A nanobody against the CRISPR CASCADE protein CasD

The target was the CRISPR system CASCADE complex protein CasD from Actinomycetota, or possibly one domain of it.

Target sequence: MSKMTVLLLKLAAPLQSWGASSRFTERTTRHEPSKSGVIGLLAAALGRRREDSVDDLAALRFAVRIDQPGSFMRDFQTEHTRKWDSDTRRFVFNESLSLSKRDYLSDAVFVAALEGDEDLLAECAEALHHPAFPLFLGRRSCPPSTQVYLGLVDGPMMEALADIPWQATERHWNYAYRFRGDKPKETVELKVVYEATEEQAACTLSETVRDVPLSFSQLKREYGWRTETTIRMAVKNSFWSSDDGRPASTSIASEHDPFAILEEGSE

Starting nanobody, numbered sequentially along the chain: EVQLVESGGGLVQAGGSLRLFCAASGFKFRLYDMAWLRQAPGKRREWVALITFDGDTYYADSVKDRFTISRDNAKNTVSLQMNSLKPEDTAIYFCARVFFNKVQLWGQGTQVTVSS

This is the structural model for those sequences.
């Protein structure tokens, strides 16, 4: 029997773009990472070309936790071309520029989980330390700002996600605390979008999305259908201080957080 | 199989030093966070030090500046250098594979006794 393992990824960058649809001059984004996008990230780390099979990766189960939703941003790009001008007998700039719209998520932070075969996920984890191809969070203009690999753990993936403290930036926390006056709490509720099994989908409100990568080939990109469900999950607030709720030093999550829970006499 | 084996424990005088070692086997050591925990007689198990897969270190306040955790990915070992030892440091010390605040795998422990 194969052992169920969970690969955990931190997806943080100034810009991210997780394609939802593609039209001529307009590229939209999902508000969270797609399975196909994250599988593409893993394929790049492993050195798989677009023509190579990703069936093994596509069979992994997928979830994403939204730690910091970021802001929607649209970027306009123009293209310059040259055309032959028969009057002057030379190439000139083509004054008719094409305008492209590209949608991004600004300052977003996500935690992705992939659940499946231990050997495959360990191979992915090793590849993420020494990626064969450059890694991007959706588009090539969106390189990750931090280490993508977060850890390998035993399943199930929803428990694995719950064990990770809130991954929002200190700046995001300071804004909520200082300017909004939000009272700090020991836990925060985060949205999780996960790939539901048929059994889970029968018990929850779910949607089908076309997001299972069947082929990344430039000649024939193909995607299959999967069901996704949204829940809320309480996780530990990395910035919590029991004394006064003020923002902790840069080390509270590192020095204090790993040590607090062992005292509860379980395990 | 998958296991963690501690060594280096023993009896030492207060103010002395001791170095603990933990040998890991049966898993890809460099992918995992590692920690030392300890349990004094009659007390709950507590964190001592943690080192992440990429080398960041964290220490309990009671041992900060006296203990140093380190890892050697080539040898699949994690070690704990303990300086300026106090009688309060007397405990069974456990090596652990961890993920954030959860222990995934425990060692059997090694006794450290600090006499006054």

All structures and outcomes described here were computed, and none was measured in an assay.

The first step was Tyr58Leu + Phe99Met. In the binder's CDR2, Tyr58 only grazed target Ser254 and Phe259, while Phe99 in CDR3 rested against target Leu8, Val153 and Ile164. The variant was predicted to bind worse than the starting design, which remained the current lead. In a shifted pose, Leu58 met target Pro258, and Met99 touched Gly151 and Val153 but no longer Leu8 or Ile164. Binder Arg30 also lost its salt bridge to target Glu126. Flexible methionine may have filled the hydrophobic patch less well than a ring.

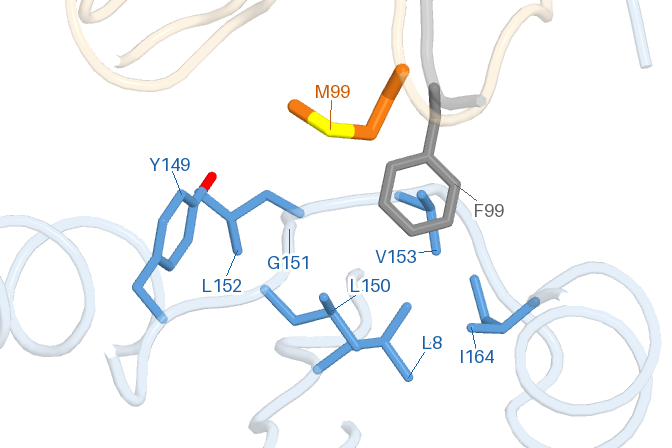
Phe99Met, with the old side chain gray, the new one orange and target residues, including Leu8, Val153 and Ile164, blue. Throughout, dashed lines are the polar contacts of just the one model drawn; the text goes by what most predictions agree on, which may be fewer bonds.

Phe99Tyr + Lys102Tyr altered the same ring together with CDR3 Lys102, which formed a salt bridge with target Asp163. The pair was computed to be highly unfavorable, and no reliable complex emerged. A hydroxyl buried among hydrocarbon side chains or the loss of the charge pair could have been responsible.

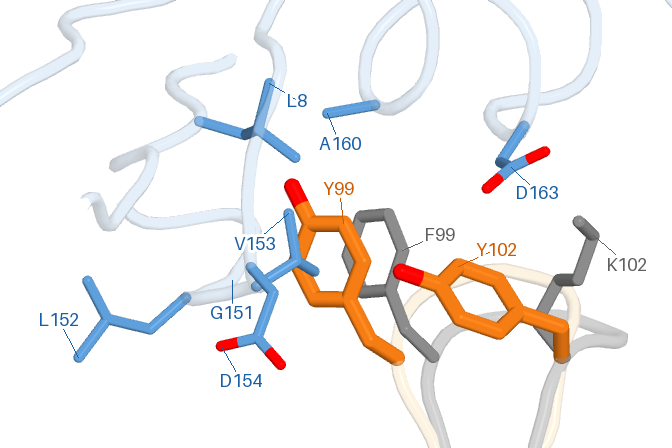
Phe99Tyr + Lys102Tyr overlaid on the earlier pose, near target Leu8, Val153 and Asp163.

Next came Lys28Tyr + Phe53Trp. Lys28 in CDR1 lay against target Ala122 and paired with Glu126, and Phe53 in CDR2 touched target His129, Gln147 and Tyr149. This design was a better predicted binder and became the current lead. Tyr28 lay along target Glu118 and Ala122 and hydrogen-bonded to Asp119, while Trp53 kept its predecessor's partners. The larger aromatics probably covered more surface, and the lysine may have been dispensable because binder Arg30 also paired with Glu126.

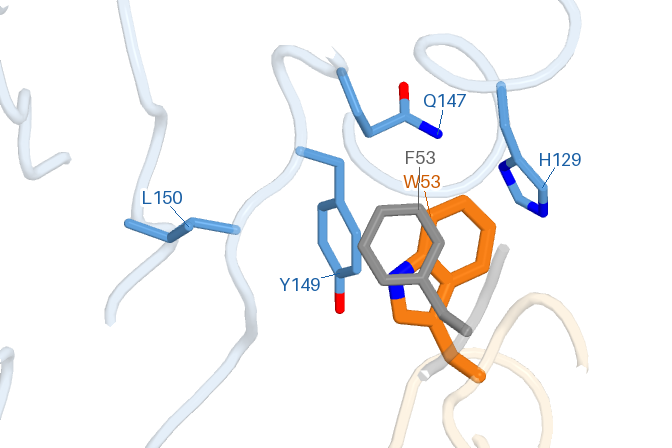
Phe53Trp beside target His129, Gln147 and Tyr149.

Tyr32Trp + Phe100Tyr enlarged a CDR1 ring that touched target Leu152 and added a hydroxyl to a CDR3 ring that touched target Leu150, Ile164 and Pro165. The step was predicted to be severely damaging. The nanobody could not be placed with confidence, so crowding at position 32 and misplaced polarity at position 100 remained conjectures.

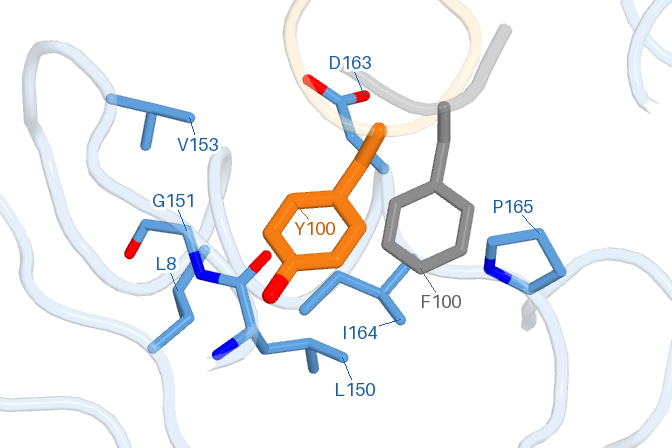
Phe100Tyr overlaid on the earlier pose, near target Leu150, Ile164 and Pro165.

Arg30Gln + Leu50Met replaced the CDR1 arginine paired with target Glu126 and a CDR2 leucine resting on target Phe259. The result was a far poorer predicted binder with no dependable pose. Glutamine can donate hydrogen bonds but carries no charge, so the missing salt bridge was a plausible cause.

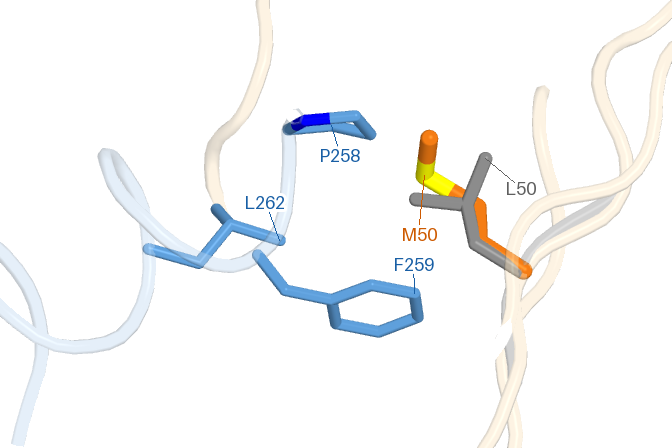
Leu50Met overlaid on the earlier pose, near target Pro258, Phe259 and Leu262.

In Tyr32Arg + Leu50Met, the same mutation beside target Phe259 accompanied replacement of the tyrosine on target Leu152. This combination was predicted to be tolerated, without a clear gain, and the current lead was kept. Arg32 still touched Leu152, hydrogen-bonded to its backbone and formed a salt bridge with target Glu118, while Met50 met target Pro258. Binder Tyr28 exchanged its hydrogen bond to Asp119 for others, so gains and losses may have balanced. That methionine was accepted here pointed to Arg30Gln as the likelier liability in the previous step.

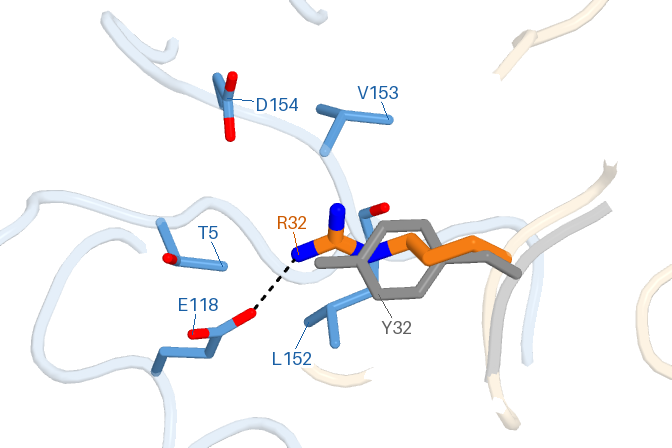
Tyr32Arg beside target Glu118 and Leu152.

Tyr58Gly + Asn101Ser trimmed side chains facing the target's C-terminal stretch, where binder Tyr58 now touched Pro258 and Phe259, and Asn101 of CDR3 touched Ile261 and Leu262. The change was computed to be favorable, and both mutations were carried forward. Neither new residue held a steady contact. The pose shifted, bringing binder Gln104 against target Val153 and taking framework Trp47 off target Phe259. The contacts did not readily explain the gain, although less bulk may have let the nanobody settle differently.

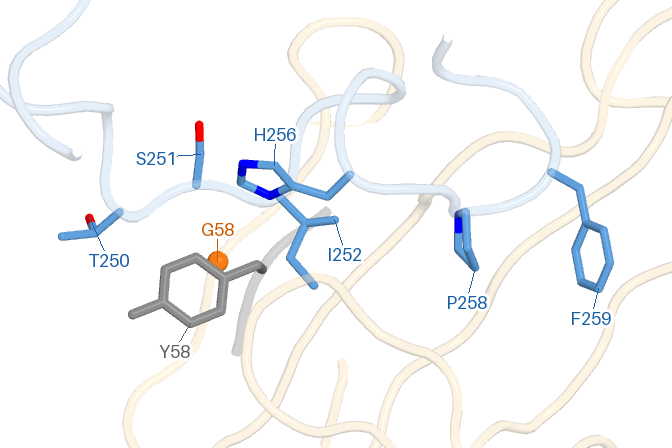
Tyr58Gly near target Ile252, Pro258 and Phe259.

Within CDR3, Arg97His + Phe99Ala changed an arginine paired with target Asp154 and the ring on target Leu8, Val153 and Ile164. The variant was predicted to bind far worse, and its placement was uncertain. Histidine is shorter than arginine and mostly neutral, and alanine would leave the hydrophobic patch largely uncovered, so either could have contributed.

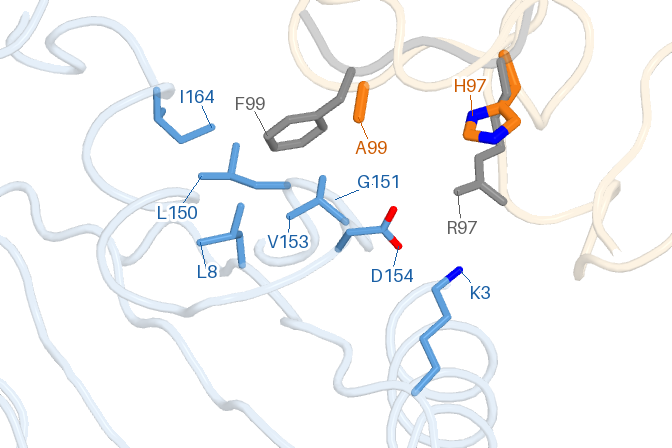
Arg97His + Phe99Ala near target Leu8, Val153, Asp154 and Ile164.

Tyr28Asn + Arg30Lys concerned the CDR1 residues along a target helix, the tyrosine at Glu118, Asp119 and Ala122 and the arginine at Glu126. It gave a poorer predicted binder. Asn28 hydrogen-bonded to Glu126 and Lys30 kept the salt bridge, but the packing of both old side chains was gone. As the pose moved, binder Leu31 left target Ala122 and Leu152, and binder Arg97 separated from Asp154. Polar bonds alone apparently did not replace close contact with this helix.

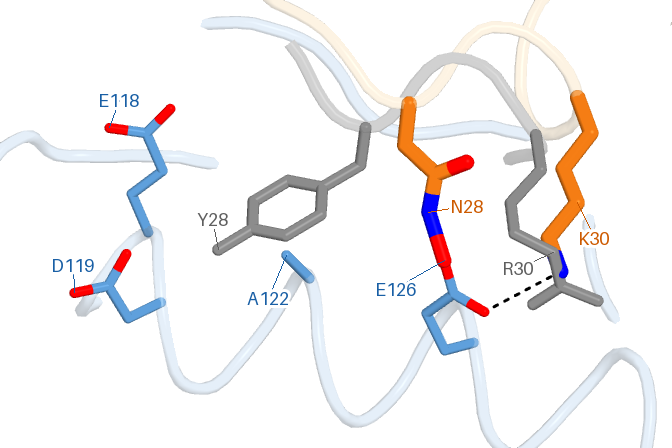
Tyr28Asn + Arg30Lys beside target Glu118, Asp119, Ala122 and Glu126.

Tyr28Phe + Tyr59Lys removed the hydroxyl from the tyrosine bonded to target Asp119 and changed a CDR2 residue with no steady target contact. The step was computed to be unfavorable. Phe28 stayed on target Glu118 and Ala122 without the hydrogen bond, and Lys59 merely brushed target Phe259. The pose shifted, and binder Arg97 again lost Asp154. The hydroxyl may have helped to position CDR1, though an effect of the lysine could not be excluded.

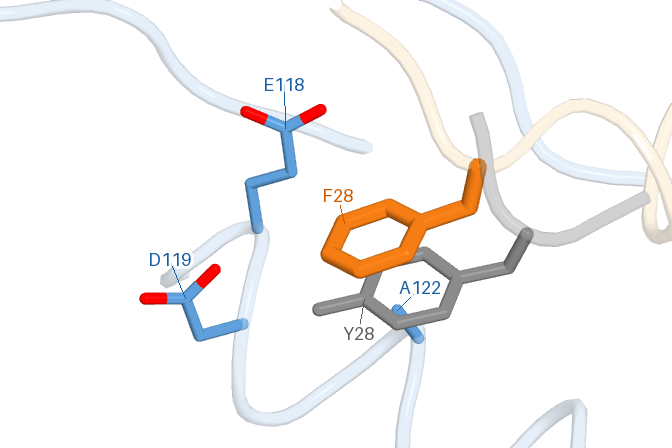
Tyr28Phe beside target Glu118, Asp119 and Ala122.

Tyr32Phe + Leu50Ile followed, at the tyrosine on target Leu152 and a leucine that had no steady partner in the current lead. These mutations were predicted to be strongly damaging. Phe32 still touched Leu152 in the altered pose, Ile50 reached target Pro258 and Phe259, and binder Ser101 met target Leu262. The contacts did not account for so large a loss.

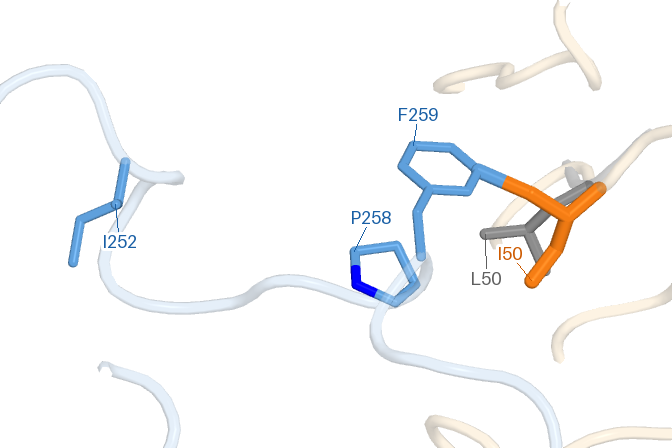
Leu50Ile near target Ile252, Pro258 and Phe259.

Tyr32Trp + Gly58Thr added bulk both against target Leu152 and at a glycine that made no lasting contact. The design was a much poorer predicted binder and yielded no trustworthy complex. Both variants carrying Trp32 had now behaved this way, suggesting that the indole fitted badly, although it was never tested alone.

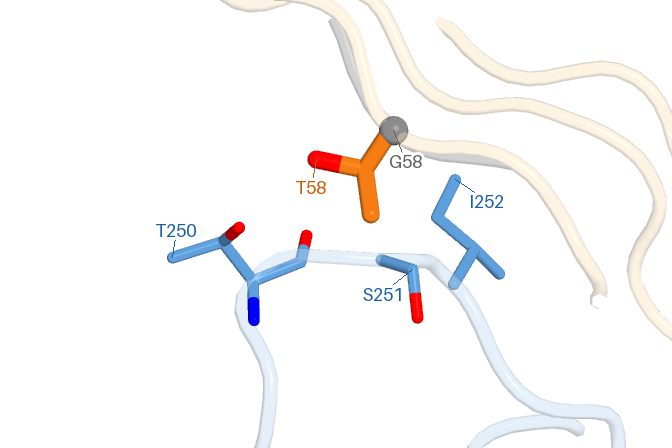
Gly58Thr overlaid on the earlier pose, near target Thr250, Ser251 and Ile252.

Trp53Phe + Gln104Lys restored the original ring facing target His129, Gln147 and Tyr149 and replaced the CDR3 glutamine on target Val153. The effect was computed to be about neutral, and the current lead stood. Phe53 kept His129 and Tyr149 but not Gln147, while Lys104 retained Val153 and added a salt bridge to target Asp163. Either the new charge pair offset the smaller ring, or neither mutation mattered much.

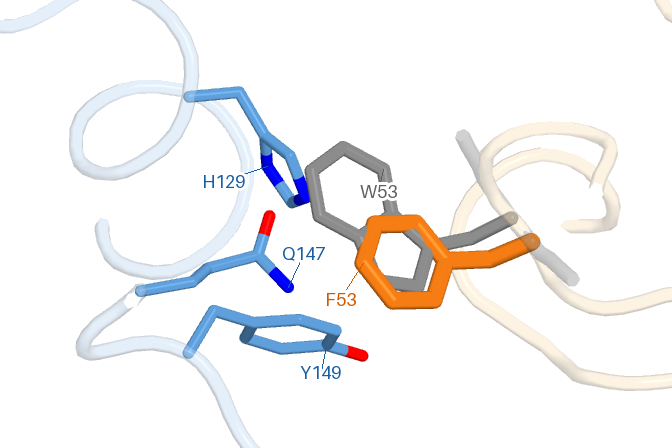
Trp53Phe beside target His129, Gln147 and Tyr149.

Tyr28Leu + Phe99Trp exchanged the ring at target Glu118, Asp119 and Ala122 for an aliphatic chain and enlarged the ring on target Leu8, Val153 and Ile164. The nanobody was predicted to bind much worse, with no well-defined pose. Leucine could not supply the tyrosine's hydrogen bond, and tryptophan may have been too large for a site that suited phenylalanine.

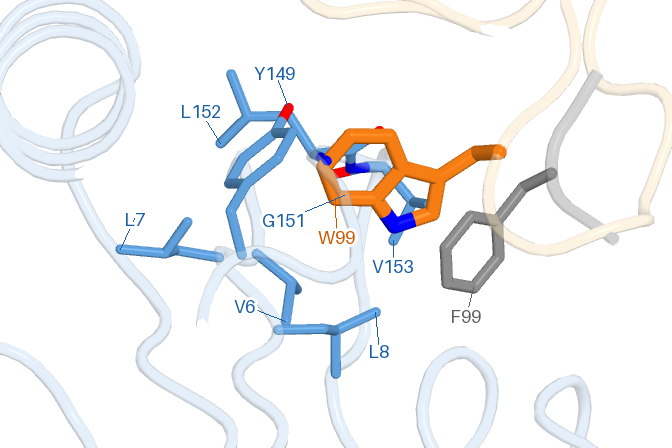
Phe99Trp overlaid on the earlier pose, near target Leu8, Gly151 and Val153.

Arg30Val + Phe100Arg replaced the partner of target Glu126 and the ring lying on target Ile164 and Pro165. This was computed to be very unfavorable, and no convincing arrangement was found. The likely reason was that charge had been taken from an acidic site, introduced at a hydrophobic one, or both.

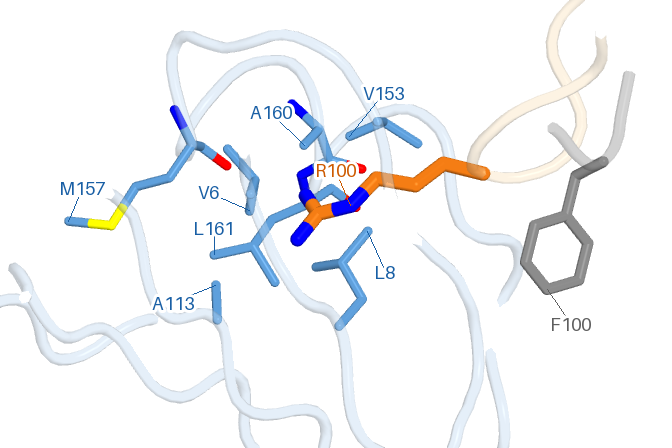
Phe100Arg overlaid on the earlier pose, near target Leu8, Val153 and Ala160.

The next step was Leu31Arg + Gln104Tyr. Leu31 of CDR1 nestled among target Ala122, Ala125, Glu126 and Leu152, with a backbone hydrogen bond to Tyr149, and binder Gln104 touched Val153. The pair was predicted to be highly damaging and left the binding geometry unresolved. Arginine was probably too long and polar for the leucine's niche, though the tyrosine may also have interfered.

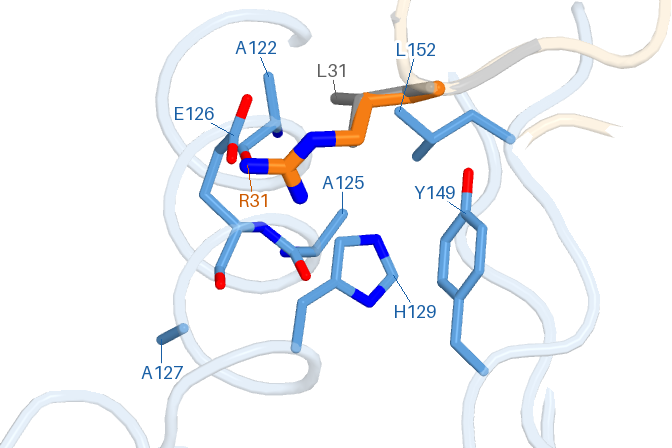
Leu31Arg overlaid on the earlier pose, near target Ala122, Ala125, Glu126 and Leu152.

Asp33Arg + Lys102Arg reversed the charge of a CDR1 residue without a steady contact and changed the lysine paired with target Asp163. The step was predicted to be advantageous and was adopted. Arg33 hydrogen-bonded to the backbone of target Leu150, and Arg102 preserved the salt bridge. In the adjusted pose, binder Trp53 traded target Gln147 for Leu150 and Gly151, and binder Phe99 reached Ala160. The new bond and a more positive charge near an acidic surface may both have helped, but the two mutations were not separated.

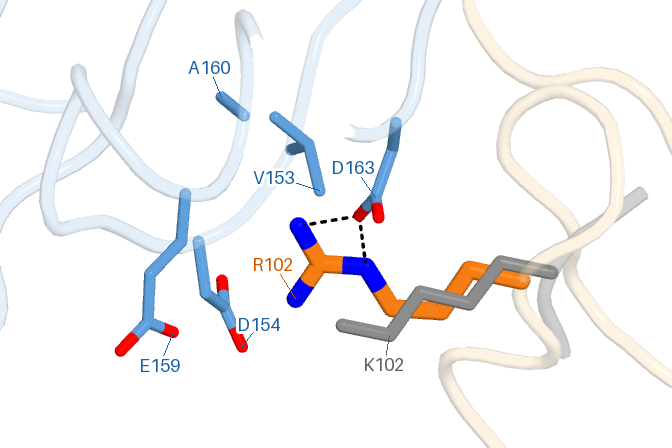
Lys102Arg near target Glu159, Ala160 and Asp163.

The best design overall carried Lys28Tyr + Asp33Arg + Phe53Trp + Tyr58Gly + Asn101Ser + Lys102Arg. It was a far better predicted binder than the starting nanobody, with a confidently modelled interface.

Final sequence: EVQLVESGGGLVQAGGSLRLFCAASGFYFRLYRMAWLRQAPGKRREWVALITWDGDTGYADSVKDRFTISRDNAKNTVSLQMNSLKPEDTAIYFCARVFFSRVQLWGQGTQVTVSS

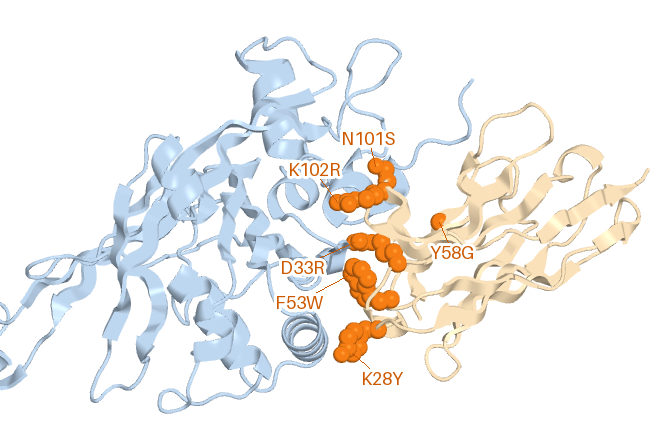
The final complex, with the target pale blue, the binder pale orange and side chains that differ from the start as orange spheres.

Because mutations came in pairs, the preferences of single positions remained inferences. The predictions favored a hydrophobic center on the binder: Leu31 between the target helix and Leu152, Phe99 on target Leu8, Val153 and Ile164, and Phe100 on target Ile164 and Pro165. Around it they favored a hydrogen-bonding aromatic at position 28, tryptophan or phenylalanine at 53 against target His129 and Tyr149, and tyrosine or arginine at 32. Arginines at 30, 97 and 102 matched target Glu126, Asp154 and Asp163, while binder Arg33 and Gln104 bonded to the backbone of the target strand at Leu150 and Leu152. Small residues suited positions 58 and 101.

The predictions disfavored designs that removed those positive charges, put polar groups into the hydrophobic center, replaced Phe99 or Tyr28, or placed tryptophan at position 32. They also disfavored Tyr32Phe + Leu50Ile, and gave no sign that added contact with target Pro258 and Phe259 was helpful in itself.